Scientist: The target is an acyl carrier protein from Helicobacter: MEIVEKLFQEIGREDVTRDMEDLLEDGIIDSVDVIAFLSAAEKYYNKPISADFIEFDSFSNFANIRAMLDRALQGQ

The starting nanobody, numbered sequentially along its chain, is: EVQLVESGGGLVQAGGSLGLSCSASGLTSSITIMGWYRQAPGKQREFVARISIRGRPKYADTVKGRFTISRDNAKNTVYLQMNSLKPEDTAVYYCSSLVKYSGEYWGQGTLVTVSS

The predicted pose of the binder on its target:
Amino acid sequence: MEIVEKLFQEIGREDVTRDMEDLLEDGIIDSVDVIAFLSAAEKYYNKPISADFIEFDSFSNFANIRAMLDRALQGQ
Amino acid sequence: EVQLVESGGGLVQAGGSLGLSCSASGLTSSITIMGWYRQAPGKQREFVARISIRGRPKYADTVKGRFTISRDNAKNTVYLQMNSLKPEDTAVYYCSSLVKYSGEYWGQGTLVTVSS
Repeated sequence: MEIVEKLFQEIGREDVTRDMEDLLEDGIIDSVDVIAFLSAAEKYYNKPISADFIEFDSFSNFANIRAMLDRALQGQ
Repeated sequence: EVQLVESGGGLVQAGGSLGLSCSASGLTSSITIMGWYRQAPGKQREFVARISIRGRPKYADTVKGRFTISRDNAKNTVYLQMNSLKPEDTAVYYCSSLVKYSGEYWGQGTLVTVSS
């Protein structure tokens, strides 16, 4: 199971799937979901994830979320 | 559970206009995206337009400039204004909604026939 999919499932958003686009832009997810997702990611990786790595389109789709996670976890 | 009911389909001459509506009922508080797809006889269902809860629209290239989507969140209703209709717009038009935590729901469709 792909990690972004797993993390959405962890926060109760199984309805968010890998083929979706414009997740945050179109309100499929909201700021509460983003905070929960990042908290679940920090728990999974056992590392803090700084908001400094979040760009305007970081939560647009699974590929962008994965890229944000890769940047945030790199060099820690 | 969400139920979607389309209305407004019918017969119209090429160059004419027609408005569709779709009302959602049931557990509607978690609806995020509402939209329209269409299926012509013998063809696959294709995307027409969608609109987010924030009012942000998107259109298929084939309908840009001719179709306008809007929604009334208080009524849980999405509208599709179709102008400059062409015979190739003939299809069954399906309303869709994406419901937070539940996934995608579909209406039964309304037929639009554009005569030349």

How does it sit?

Colleague: The predictions give it no reliable placement. All structures and binding effects here are computed and would need checking by experiment. Each trial is compared with the template, the best design so far.

Scientist: With R56Y and K58H in CDR2 and G103F in CDR3, is the nanobody predicted to hold on as well as before?

Colleague: No, less well. Aromatic rings replace two positive side chains and a glycine, but neither version settles on the target, so contacts cannot explain the result.

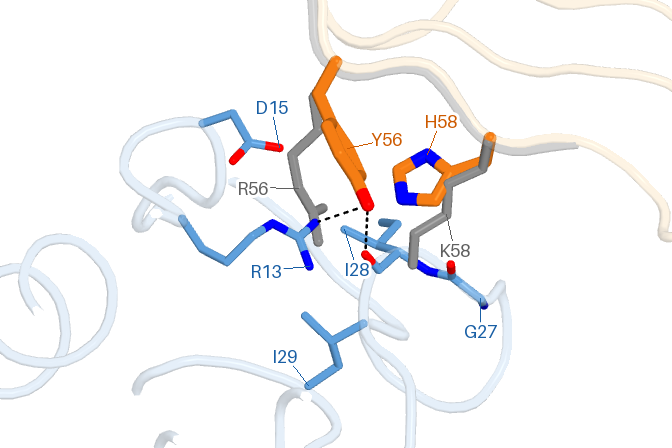
R56Y and K58H near target Arg13, Asp15 and Ile28, with the old binder overlaid on the new pose, old side chains gray, new ones orange and target residues blue. In every panel, a dashed line is a polar contact in that particular model; the description keeps to bonds found in a majority of the models.

Scientist: Good or bad for predicted binding: I53F and R56K in CDR2, with Y101R in CDR3?

Colleague: Bad. The placement stays uncertain, and no single edit can be blamed.

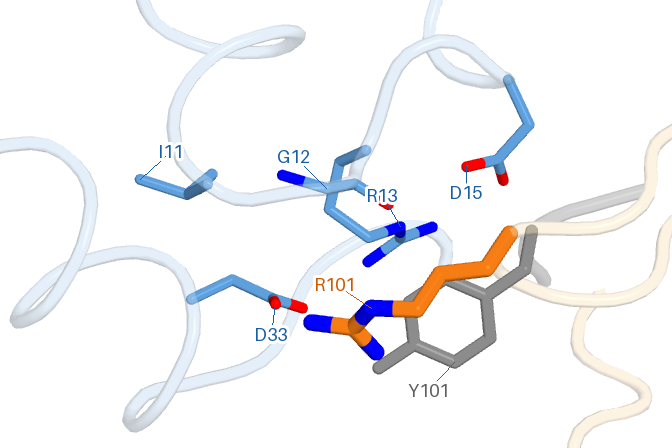
Y101R near target Arg13, Asp15 and Asp33.

Scientist: Is complex formation favoured or disfavoured by T32A in CDR1?

Colleague: Favoured in the model, so this becomes the template. A credible pose appears, with Ala32 against the target's Ile28. A small, nonpolar methyl group plausibly suits that hydrophobic neighbour better than threonine's larger, partly polar side chain.

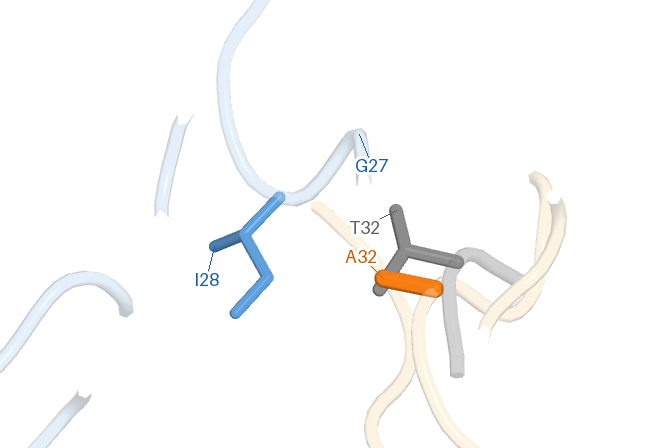
T32A near target Gly27 and Ile28.

Scientist: Does L98I in CDR3 enhance predicted affinity?

Colleague: No, it diminishes it. Leu98 rests on the target's Met20, and with isoleucine the pose becomes uncertain. Both are hydrophobic, so branching nearer the backbone may fit poorly in this template.

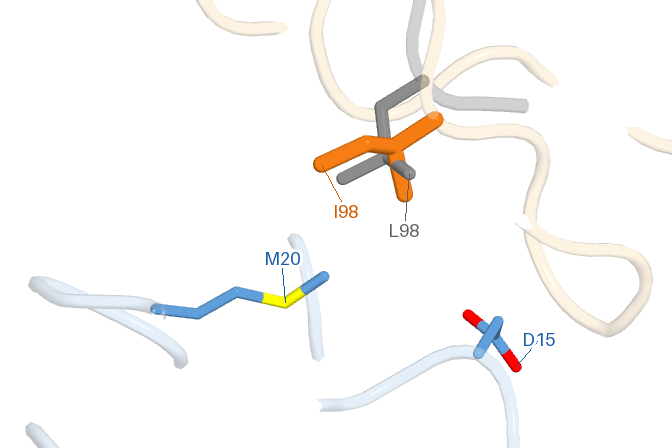
L98I near target Asp15 and Met20.

Scientist: Does a variant with R56P, Y101H and S102A hold on as well?

Colleague: No, its predicted hold is far weaker, with no dependable pose. Arg56 forms salt bridges with the target's Asp22 and Asp26, which proline cannot make. Tyr101 lies against target Arg13 and hydrogen-bonds to Asp15 through its backbone, while Ser102 only grazes Asp15. Losing the bridges is one plausible cause.

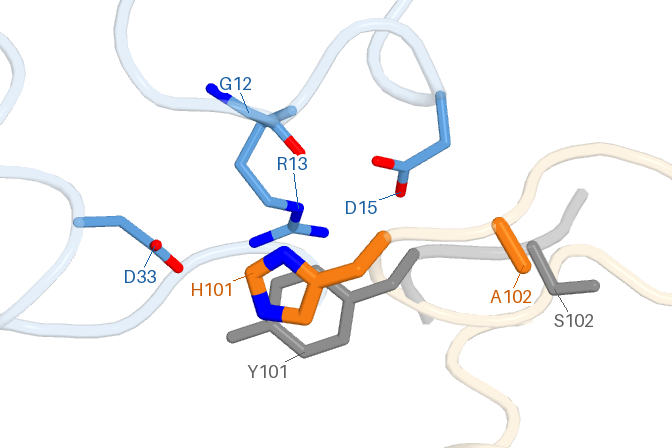
Y101H and S102A near target Arg13, Asp15 and Asp33.

Scientist: Good or bad: I33K, R54T and R56Y?

Colleague: Very bad for predicted binding, and the placement is lost. In CDR1, lysine puts a charge where Ile33 meets the target's hydrophobic Ile28. Arg54 touches target Asp26 and hydrogen-bonds to the Leu24 backbone, a long reach for threonine. Arg56 again loses its charge. Any of these could matter.

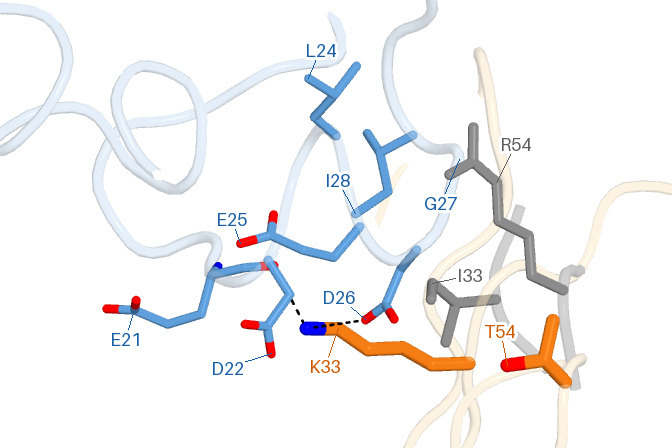
I33K and R54T near target Leu24, Asp26 and Ile28.

Scientist: Do S52P, K58S and Y101S favour the complex?

Colleague: They are predicted to disfavour it strongly, leaving no clear pose. In the template, Ser52 sits against the target's Asp26 and Lys58 pairs with its Asp22. The edits constrain the CDR2 backbone, remove that positive charge and strip the ring that meets target Arg13, so their effects cannot be separated.

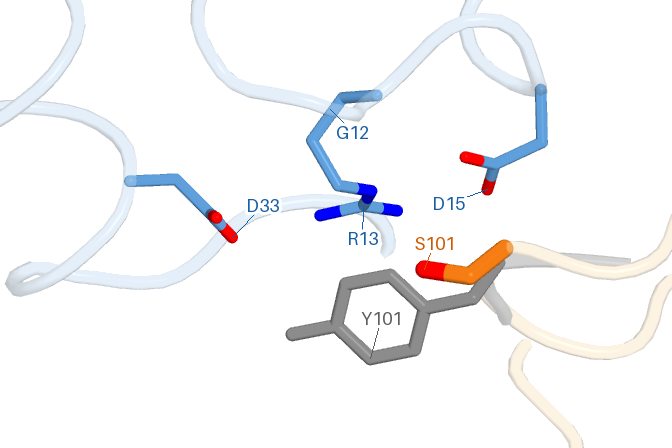
Y101S near target Arg13 and Asp15, with the variant overlaid on the earlier design's pose.

Scientist: Do I33V, S52D and R56K enhance affinity?

Colleague: No, computed affinity falls sharply and the pose is unresolved. Valine shortens the side chain touching target Ile28, and lysine keeps the charge facing Asp22 and Asp26 with fewer hydrogen-bond donors. Aspartate at 52 may be repelled by the target's Asp26, though that edit is not isolated.

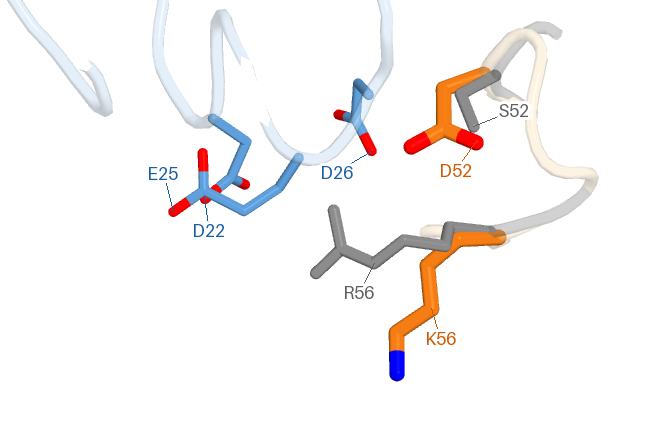
R56K and S52D near target Asp22, Glu25 and Asp26, with the variant overlaid on the earlier design's pose.

Scientist: With K100R in CDR3, does it hold on as well?

Colleague: Yes, and even better in the prediction, so Arg100 joins the template. Lys100 bridges to the target's Asp30 but lies near the like-charged Arg13. Arginine only brushes target Arg13, Asp15, Gly27, Ile28 and Asp30, which hardly explains the gain. The binder's Leu98 now also reaches Ile28, so better hydrophobic packing may contribute.

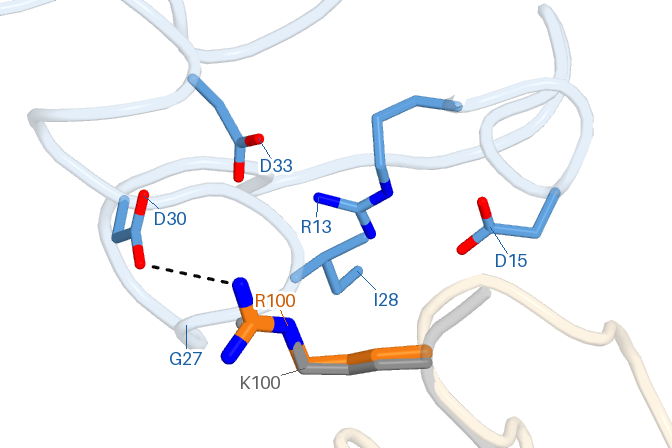
K100R near target Arg13, Gly27, Ile28 and Asp30.

Scientist: Good or bad: E104R in CDR3?

Colleague: Very bad in the model, with the pose no longer reliable. Glu104 has no lasting contact with the target, so the contacts offer no explanation. The charge reversal might disturb the loop itself.

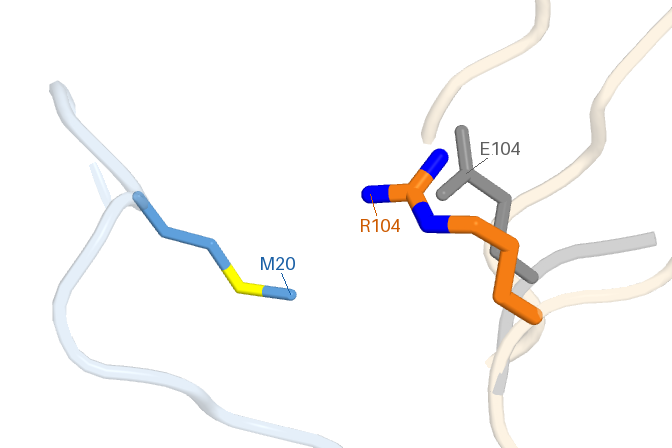
E104R near target Met20.

Scientist: Is the complex favoured by L98I on this template?

Colleague: It is predicted to be strongly disfavoured. Leu98 now lies against both Met20 and Ile28 of the target, and isoleucine again leaves the placement uncertain. Its shape seems unsuited to these surroundings.

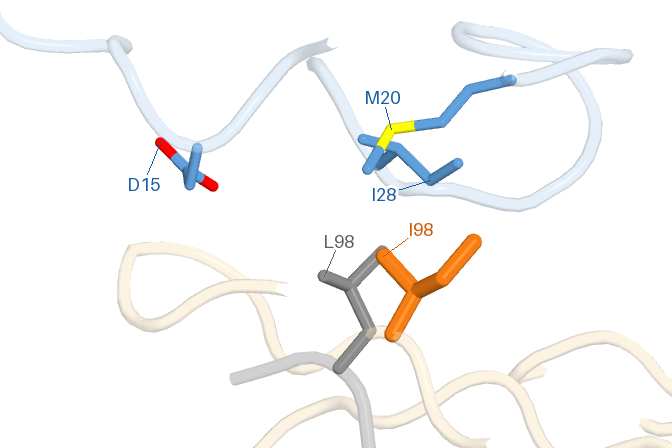
L98I near target Met20 and Ile28.

Scientist: Does S52A enhance affinity?

Colleague: No, predicted affinity is greatly diminished and the pose is lost. Ser52 touches the target's Asp26, and alanine removes only its hydroxyl. That polar group may help beside the carboxylate in this template, although no hydrogen bond is evident.

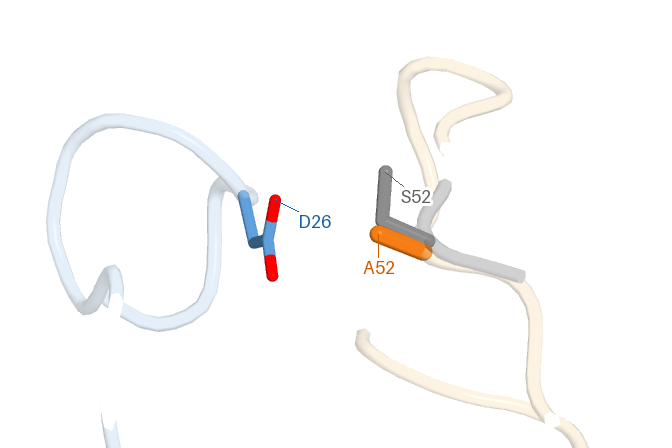
S52A near target Asp26.

Scientist: Does it hold on as well with A32S, I33V and S52A?

Colleague: No, far less well in the model, with no settled pose. Serine adds polarity where Ala32 meets target Ile28, and valine trims the side chain touching Asp26 and Ile28. Since S52A alone already costs a lot here, we learn little about the other two.

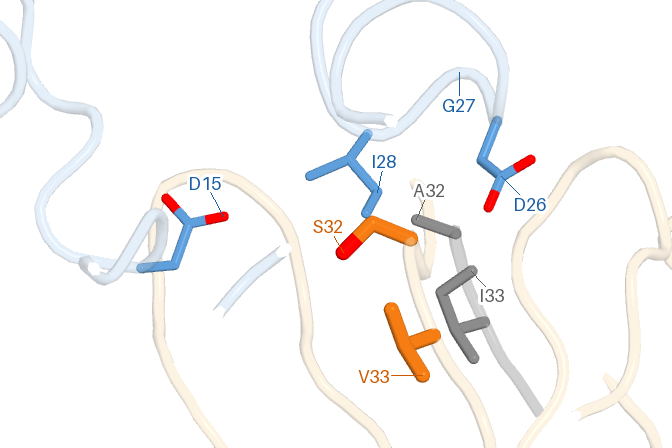
A32S and I33V near target Asp26 and Ile28.

Scientist: Good or bad: I33V, P57I and L98I?

Colleague: Very good for predicted binding, and all three enter the template. Val33 keeps the contacts with target Asp26 and Ile28, and Ile98 keeps those with Met20 and Ile28. Position 57 in CDR2 makes no steady contact either way. The binder's Arg50 gains a hydrogen bond to the target's Glu21 backbone and Arg56 reaches Glu25, while Arg54 leaves Asp26. Removing the proline or shrinking residue 33 may let the loops resettle and accommodate Ile98, but this trial cannot divide the credit.

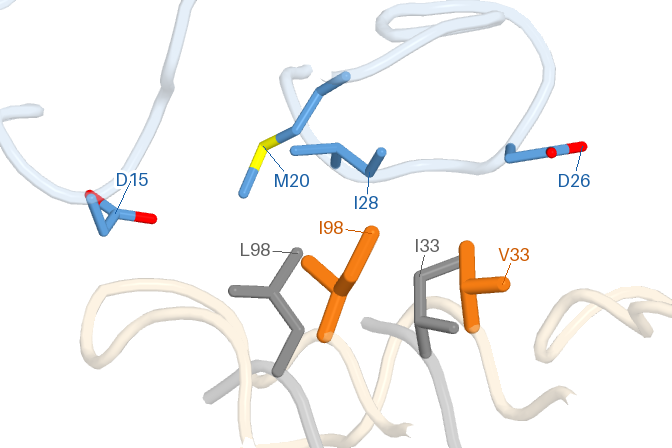
L98I and I33V near target Met20, Asp26 and Ile28.

Scientist: Do S30R in CDR1, S52A and R54N favour or disfavour the complex?

Colleague: Neither. Predicted formation is about the same, and the template stays. Position 30 still has no steady contact, Ala52 keeps touching target Asp26, and Asn54 adds a hydrogen bond to the Glu25 backbone. The binder's Arg50 trades its Glu21 bond for a salt bridge with target Asp22. The hydroxyl at 52 is therefore dispensable in this combination, perhaps because other contacts compensate.

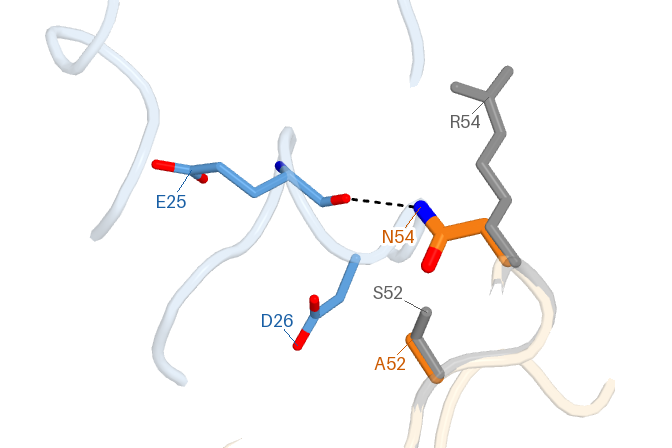
S52A and R54N near target Glu25 and Asp26.

Scientist: Does Y101E enhance affinity?

Colleague: No, the estimate drops. Glutamate still lies against target Arg13 and keeps the backbone bond to Asp15, and the binder's Arg54 gains a bond to the target's Leu24 backbone. Contacts alone don't explain the loss. Tyrosine's ring may cover Arg13 better, and a negative charge may be unwelcome near Asp15.

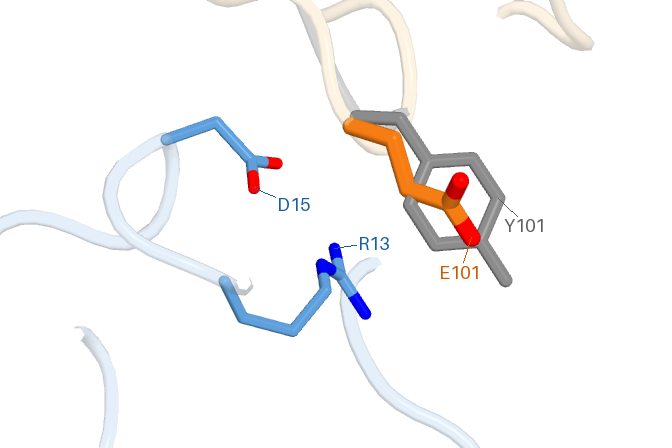
Y101E near target Arg13 and Asp15.

Scientist: With S52K, does it hold on as well?

Colleague: No, the modelled hold is far weaker and the placement becomes unreliable. Lysine's charge could complement the target's Asp26, but the spot where serine touches it probably has room only for a small side chain.

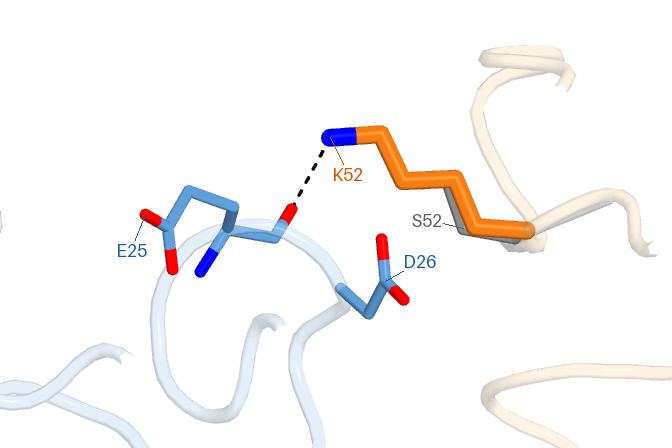
S52K near target Glu25 and Asp26.

Scientist: Good or bad: I98L?

Colleague: Very bad for predicted binding. Leucine still touches target Met20 and Ile28, but Val33 loses target Asp26, and Arg50 and Arg100 lose their hydrogen bonds to the target's backbone at Glu21 and Gly27. Arg54's new bond to target Leu24 does not make up for it. This isolates isoleucine's value on the present template, reversing the earlier preference. The best shape at 98 apparently depends on the surrounding loops.

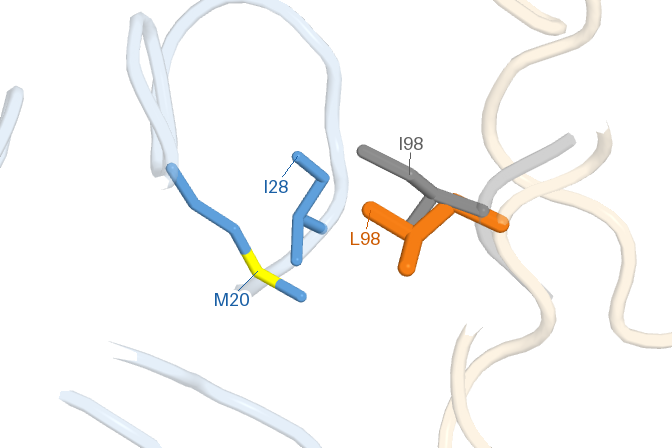
I98L near target Met20 and Ile28.

Scientist: Is the complex favoured by I98F?

Colleague: It is disfavoured in the prediction. The ring keeps the contacts with target Met20 and Ile28 and adds Asp15, and Arg54 again bonds to target Leu24. Yet Arg50 and Arg100 lose the same backbone bonds as with leucine, suggesting that the larger ring also shifts the fit.

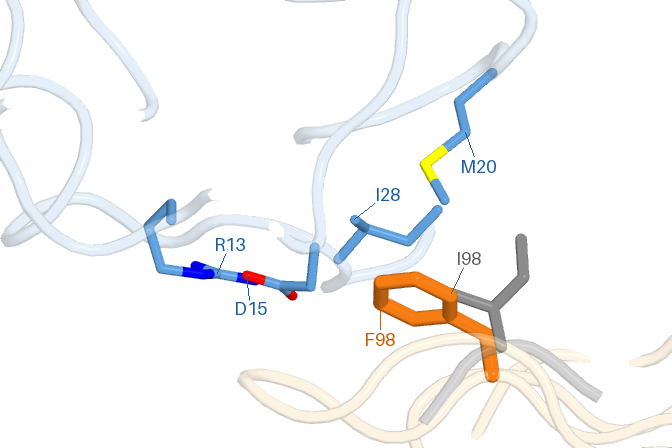
I98F near target Asp15, Met20 and Ile28.

Scientist: Which design comes out best overall?

Colleague: The one carrying T32A, I33V, P57I, L98I and K100R, which has a confident modelled interface and far better predicted binding than the start: EVQLVESGGGLVQAGGSLGLSCSASGLTSSIAVMGWYRQAPGKQREFVARISIRGRIKYADTVKGRFTISRDNAKNTVYLQMNSLKPEDTAVYYCSSIVRYSGEYWGQGTLVTVSS

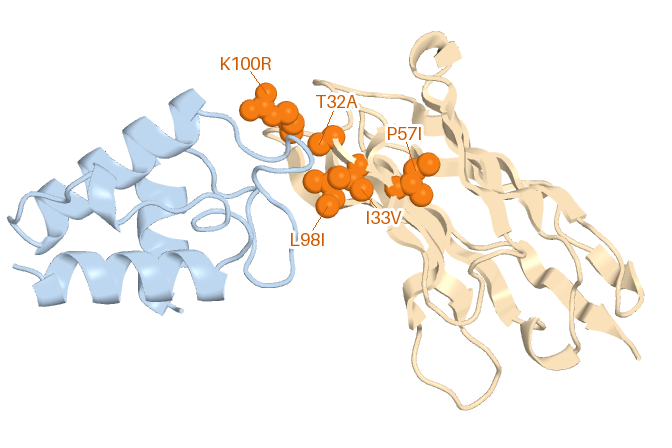
The whole final complex, with the target pale blue, the binder pale orange and side chains that differ from the start as orange spheres.

Scientist: So what does this target want from a binder?

Colleague: The site is mostly acidic loop, with hydrophobic footholds at Met20 and Ile28. The predictions favour compact nonpolar side chains there: Ala32 and Val33 against Ile28, and Ile98 against both, provided it comes with the Val33 and Ile57 background.

They also favour positive side chains facing the acids. The binder's Arg50 pairs with target Asp26, Arg56 with Asp22 and Asp26, and Lys58 with Asp22. Arg100 pairs with target Asp30 and the helical Asp33, and hydrogen-bonds to the Gly27 and Ile28 backbone, despite the nearby Arg13. Position 52 should stay small beside Asp26, with serine the safer choice, and tyrosine suits position 101 against Arg13.

The predictions argue against lysine at 52, glutamate at 101, arginine at 104, and leucine or phenylalanine at 98 in the final design. Removing the positive charge at 56 or 58 also looks risky, though that appears only alongside other edits.